# Shaping a minibinder for a Halomonas aldehyde-activating protein

This site on the aldehyde-activating protein from Halomonas mixes charged side chains with leucines and exposed backbone, spread over strands and loops. A binder has to cover the nonpolar parts while giving new partners to the polar groups it takes out of water.

The target sequence, possibly one domain of the protein: MSNGPYMRGECQCGAVALLVTGSALAGDEKSGLIWWRQQDLQLAQGELLERDLGDRTIASCAECGQQVWMIFPGRDDIETPLALWPFD

The starting 70-residue minibinder: SEERVREFKAYLGEEIFDEALEIARETKGKSLGKNIFDLLESKGFDMKDDRNFAKWQRIVAFLRELRAAQ

The two are predicted to dock like this:
Amino acid sequence: MSNGPYMRGECQCGAVALLVTGSALAGDEKSGLIWWRQQDLQLAQGELLERDLGDRTIASCAECGQQVWMIFPGRDDIETPLALWPFD
Amino acid sequence: SEERVREFKAYLGEEIFDEALEIARETKGKSLGKNIFDLLESKGFDMKDDRNFAKWQRIVAFLRELRAAQ
């Protein structure tokens, strides 16, 4: 049972870390993406660059530039790369 | 190395290269990436374009290597 307090994900360079609680809303191995409730995910370490494209906002590590999340206005989920997380 | 510096100066142009170096000297810690990002925007680069974001990545990586070598 994975009801522990947090799971930690990191960008490839390790400068940015995210913490998440609870279960993911959805995952898609083909696209390499996983979605969480925004309220369950927080930035634990590091600095982000945000690019507001109007219909979405992309956050990337300010050290290496790896995209760590994407959000869409009016939605309460948050999309992250599957690669951030320590899944098998 | 001087060869790497020369290549990067040619890649960026002298003005942007000099300003990026000054930012790197003045910025300590985690705001380097943001300051270089803002520099490129101030020079008219559209940072929504992936090619320009890749340019930013190369600049920041270079400046961090240079800083670490000192």

All structures and effects on binding here are computed, and none has been tested by experiment. Each round mutates the current lead, the best design so far. Residues belong to the binder unless marked as the target's.

## The binder's loops

Round 1 combines K30→H and K48→N. K30 grazes target E47, while K48 rests on target L53. The modelled interface improves, and both mutations are kept. H30 lightly meets target E63, N48 lies against target R51 and hydrogen-bonds to the backbone of target D52, and K34 gains a backbone hydrogen bond with target A62. The added polar pairing may explain the gain, though neither mutation is tested alone.

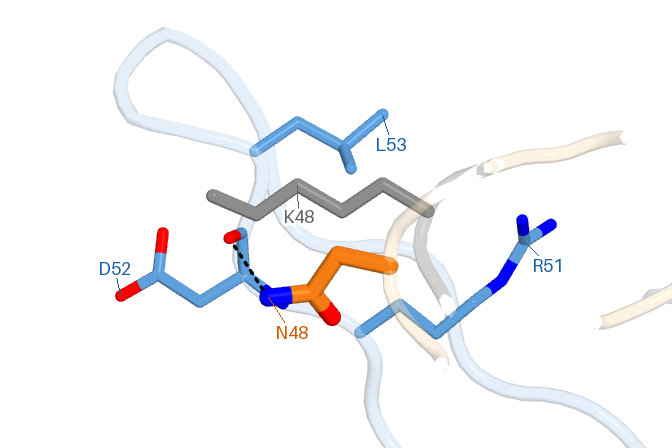
K48→N, with the old side chain in gray, the new one in orange, and target R51, D52 and L53 in blue. The close-ups each come from a single predicted structure, whose polar contacts are dashed; the text goes by what most predictions agree on, which may be fewer bonds.

Round 2 tries S31→L, D38→K and L66→V. Only S31 reaches the target, brushing its E63. The variant ranks worse and is dropped. L31 remains a glancing contact, K34 gains a salt bridge to target E47, and N48 loses its hydrogen bond, possibly a poor exchange.

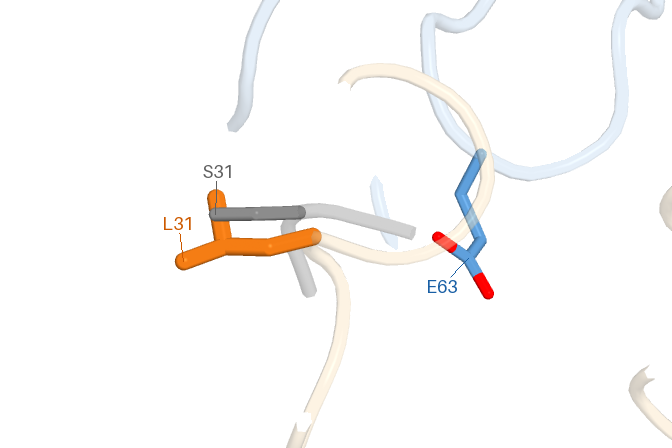
S31→L beside target E63.

## Around the target's glutamates

Round 3 pairs H30→L with R64→N. H30 skims target E63, whereas R64, on helix 4, holds it through a salt bridge and a hydrogen bond to its backbone. The pair is predicted to diminish binding sharply, and no reliable pose emerges. Asparagine is probably a poor substitute for arginine's reach and charge.

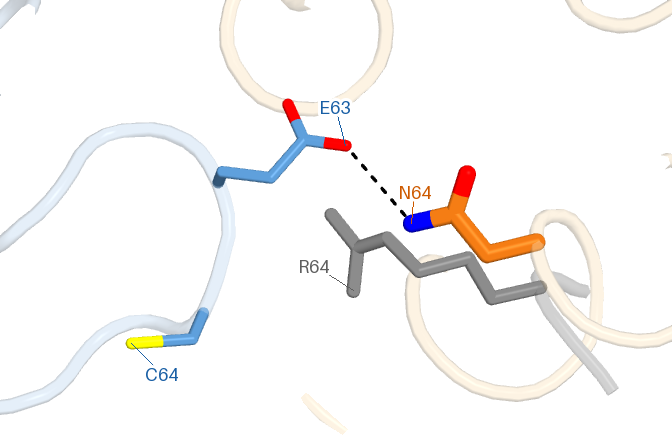
R64→N with target E63 and C64.

Round 4 combines K34→Y with R64→N, again replacing the partner of target E63. K34, on helix 3, leans on target E47 and bonds backbone to backbone with target A62. This variant scores far below the current lead, and its placement is uncertain. Removing positive charge beside these glutamates is a plausible cause.

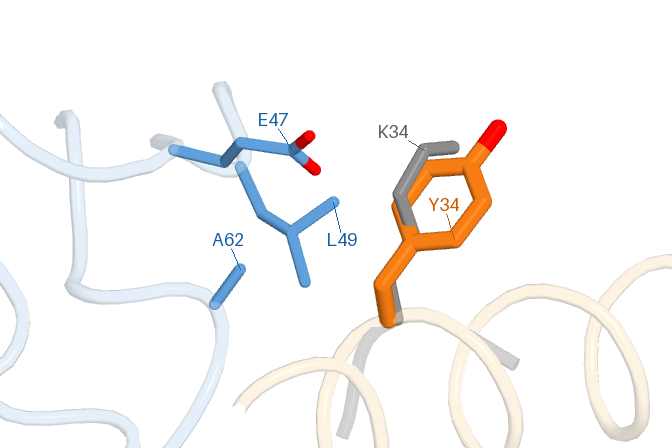
K34→Y near target E47, L49 and A62.

Round 5 brings L32→R, K34→Y and Q57→M. L32 brushes target E63, K34 meets target E47 and A62, and Q57 touches target G65 while hydrogen-bonding to the backbone of target C64. The result ranks worse, without a dependable pose. Methionine cannot reproduce the amide's hydrogen bonding, which may contribute.

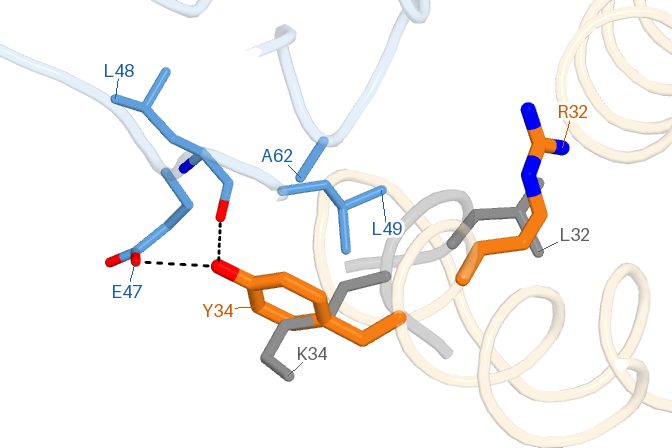
K34→Y and L32→R with target E47, L48, L49 and A62.

## Helix 3 and its surroundings

Round 6 introduces G33→N, F37→Y and F53→I. G33 lightly touches target A62 and E63, F37 covers target L49, and F53, on helix 4, lies against target R51, S60 and G65. The modelled interface deteriorates badly, leaving no clear arrangement. A side chain at position 33 could crowd the target loop, but the altered aromatics might also be responsible.

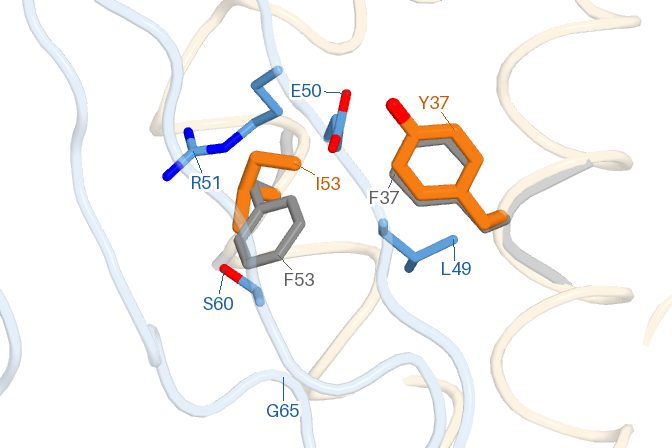
F53→I and F37→Y, overlaid on the earlier pose, near target L49, R51, S60 and G65.

Round 7 combines S31→L with D49→S and K55→E. Loop residue S31 grazes target E63, and the other two have no lasting contact. The set is predicted to boost binding greatly and becomes the current lead. L31 now rests on target E47, and S49 brushes target R51. The backbones of L31 and L32 hydrogen-bond to target E63, G33 pairs with the backbone of target A62, and H30 settles against target E63. Meanwhile N48 lets go of target R51 and D52, and F53 leaves target S60.

A closer backbone fit at the start of helix 3 probably outweighs those losses. S31→L produces no such fit in round 2, so its effect seems to depend on the accompanying mutations.

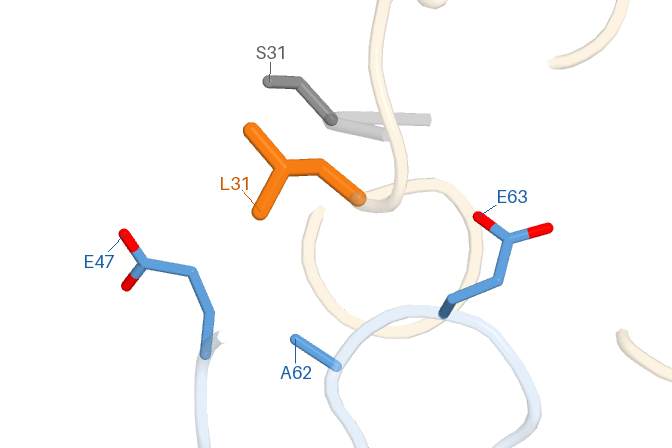
S31→L with target E47, A62 and E63.

## Helix 4 and the interface rim

Round 8 makes Y11→F in helix 1 and D50→E in helix 4. Neither position contacts the target steadily in the current lead, although D50 pairs with target R51 in the starting design. The variant ranks far worse and cannot be placed reliably. The contacts do not explain why.

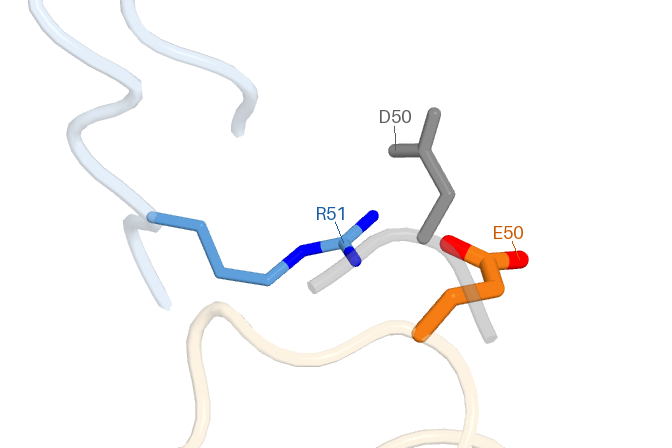
D50→E near target R51.

Round 9 tests F37→A and R64→I. F37 sits on target L49, while R64 lies along target E63 and C64 and forms a salt bridge with the glutamate. Together the mutations are predicted to destabilize the complex severely, and the pose is unresolved. Losing both nonpolar cover and a charge pair is the likely cost.

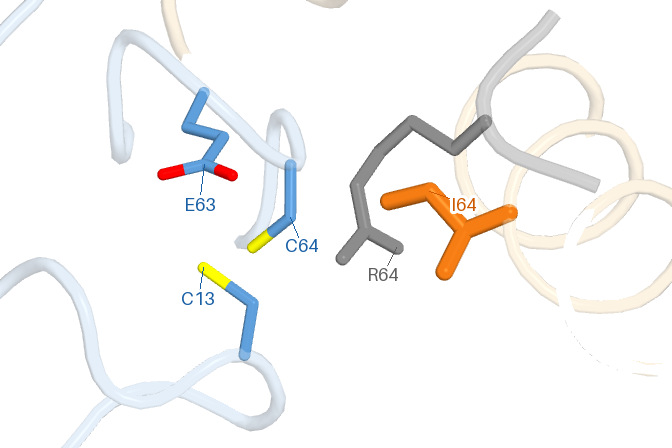
R64→I with target C13, E63 and C64.

Round 10 enlarges side chains through L31→W, N48→W and V60→F. The originals fit against target E47, L53 and C64, respectively. The design scores far below the current lead. With no trustworthy pose, crowding by the large rings is only a reasonable guess.

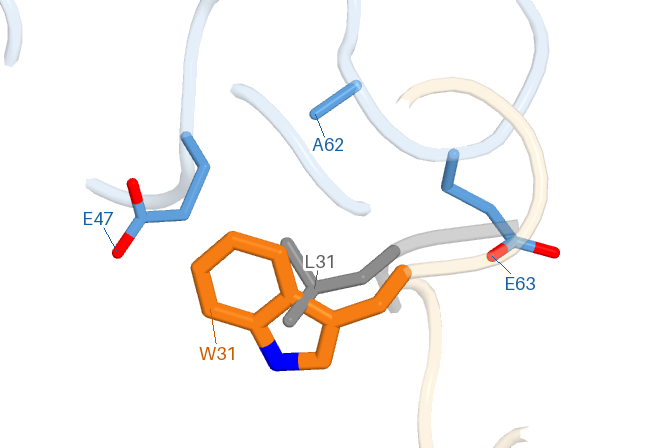
L31→W, overlaid on the earlier pose, beside target E47, A62 and E63.

Round 11 joins D50→E to L66→V, both at helix 4 positions without persistent target contacts. The modelled interface deteriorates greatly, and the binder's position becomes uncertain. No direct contact accounts for this, although valine's lower preference for helices could matter both here and in round 2.

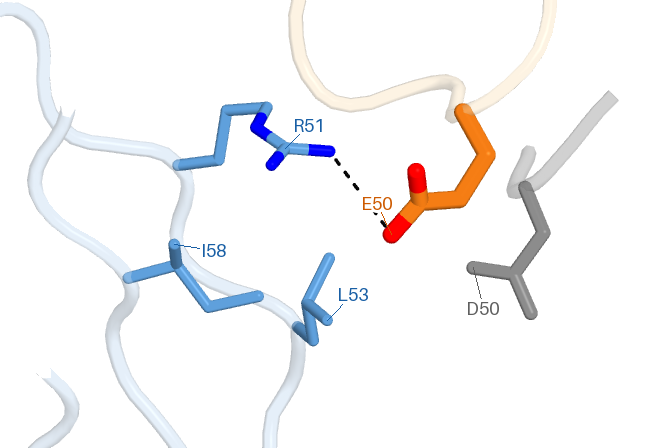
D50→E with target R51, L53 and I58.

Round 12 applies G29→I, L32→A and V60→I. G29 skims target E63, the L32 backbone hydrogen-bonds to that same residue, and V60 touches target C64. The combination ranks far worse and yields no convincing pose. Replacing a flexible glycine with a branched residue may distort the loop leading into helix 3.

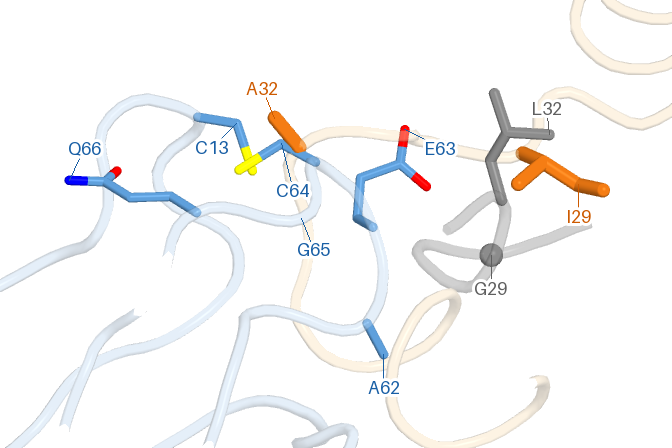
L32→A and G29→I, overlaid on the earlier pose, near target A62, E63, C64 and G65.

## The face over the target's strands

Round 13 makes F37→E, W56→I and R67→K. F37 and W56 share target L49, W56 also meets target G65, and R67 forms a salt bridge with target E63. These mutations are predicted to diminish binding steeply, with no settled pose. Lysine preserves the charge at position 67, so suspicion falls more on placing a carboxylate beside a leucine while removing its aromatic cover.

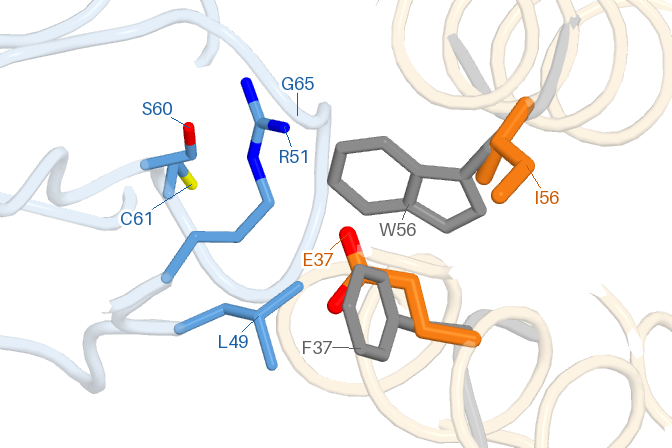
W56→I and F37→E, overlaid on the earlier pose, with target L49, R51 and G65.

Round 14 makes F8→A, D50→E and W56→F. F8, in helix 1, and D50 lack steady target contacts, while W56 lies against target L49 and G65. The variant scores far above the current lead and replaces it. F56 only grazes the same target residues, and A8 and E50 make no lasting contact, so the contacts leave the gain unexplained. Smaller side chains at positions 8 and 56 might let the helices settle differently. D50→E also appears in rounds 8 and 11, a warning against judging one mutation by the fate of its group.

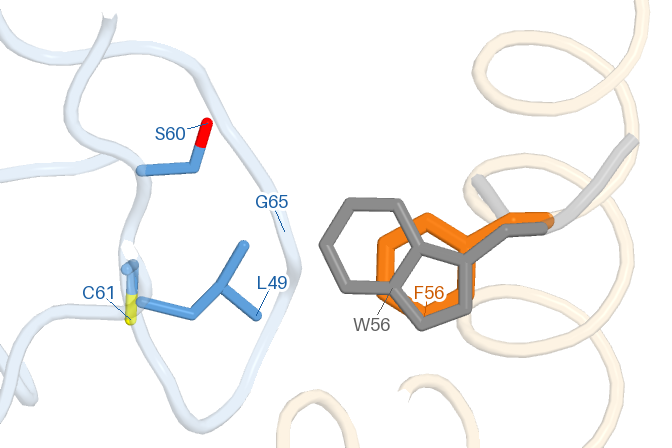
W56→F near target L49, S60, C61 and G65.

## From the target's strands to its cysteine-bearing loop

Round 15 combines N48→A, Q57→N and R64→E. N48 touches target L53, Q57 hydrogen-bonds to the backbone of target G65, and R64 pairs with target E63. The result ranks far worse. The binder adopts a different pose, with A48 brushing target R8, N57 meeting target S2, G4 and Y6, and E64 left without a partner. Repulsion from target E63 may disfavor the original site.

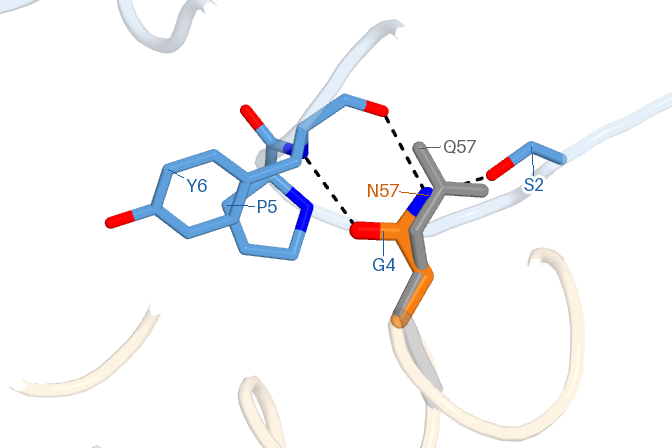
Q57→N, with the old binder overlaid on the new pose, near target S2, G4, P5 and Y6.

Round 16 tries F37→L, M47→A and F53→I. Both phenylalanines now cover target L49 and R51, and the M47 backbone hydrogen-bonds to target R51. The set is predicted to destabilize the complex greatly. A47 keeps the backbone bond, L37 retains only target L49, and I53 meets target R51 and L53. Q57 gains packing against target G65, but L31 and K34 lose theirs against target E47 and A62, respectively. The aliphatic replacements seem less able than flat rings to span the strand surface.

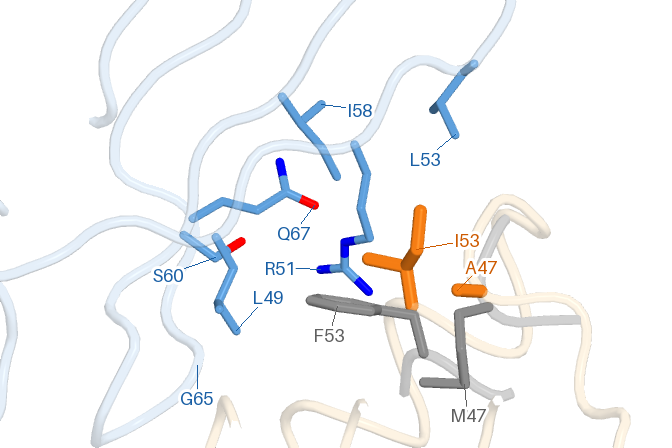
F53→I and M47→A with target L49, R51 and L53.

Round 17 introduces L31→F, F37→Y and F53→L. L31 engages target E47 and E63, and both phenylalanines rest on target L49 and R51. The modelled interface deteriorates sharply, leaving no credible pose. These positions may need a particular shape as well as nonpolar character.

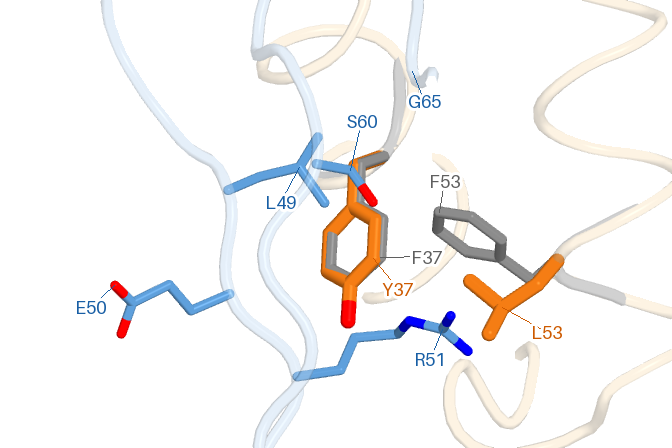
F37→Y and F53→L, overlaid on the earlier pose, near target L49, E50 and R51.

Round 18 applies Q57→E, R64→E and R67→M. Q57 bonds to the backbone of target G65, and both arginines form salt bridges with target E63. The variant scores far below the current lead, and its placement is doubtful. The likely reason is that an acidic stretch of helix would now face an acidic target residue.

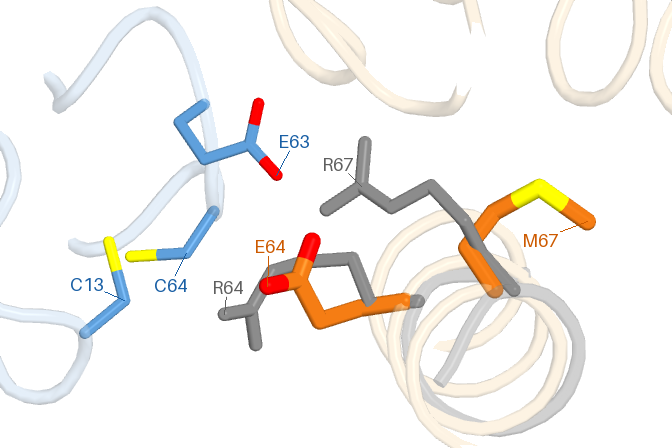
R64→E and R67→M, overlaid on the earlier pose, with target C13, E63 and C64.

## The whole interface

The best design comes from round 14 and ranks far better than the start, with a confidently modelled interface. It carries F8→A, K30→H, S31→L, K48→N, D49→S, D50→E, K55→E and W56→F.

Its sequence: SEERVREAKAYLGEEIFDEALEIARETKGHLLGKNIFDLLESKGFDMNSERNFAEFQRIVAFLRELRAAQ

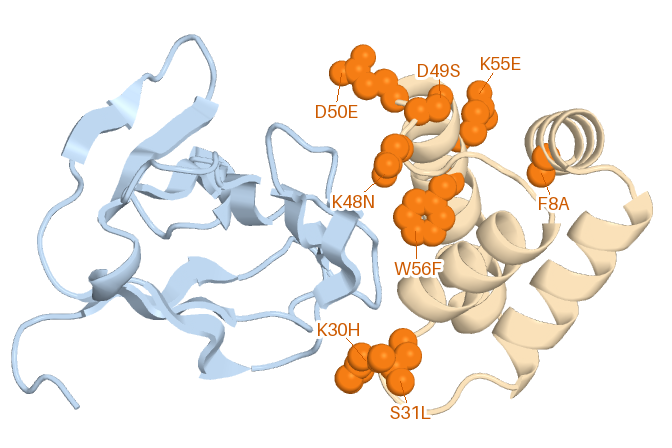
The final complex, with the target in pale blue, the binder in pale orange, and side chains that differ from the start as orange spheres.

The predictions favor a binder whose backbone at positions 31 to 33 hydrogen-bonds to target A62 and E63, with leucine at 31 against target E47 and glycine at 33 allowing a close approach. On helix 4, they favor long, positive side chains at 64 and 67 for target E63, glutamine at 57 for the backbone of target G65, and a compact valine at 60 beside target C64. Over the strands, phenylalanines at 37 and 53 cover target L49 and R51, while position 56 can do without tryptophan's bulk.

The changes to avoid are acidic residues facing target E63, loss of those phenylalanines, and extra bulk at positions 29, 33 and 60 or beyond leucine at 31. Because every round changes several residues, these predicted preferences are firmer for each patch than for any single position.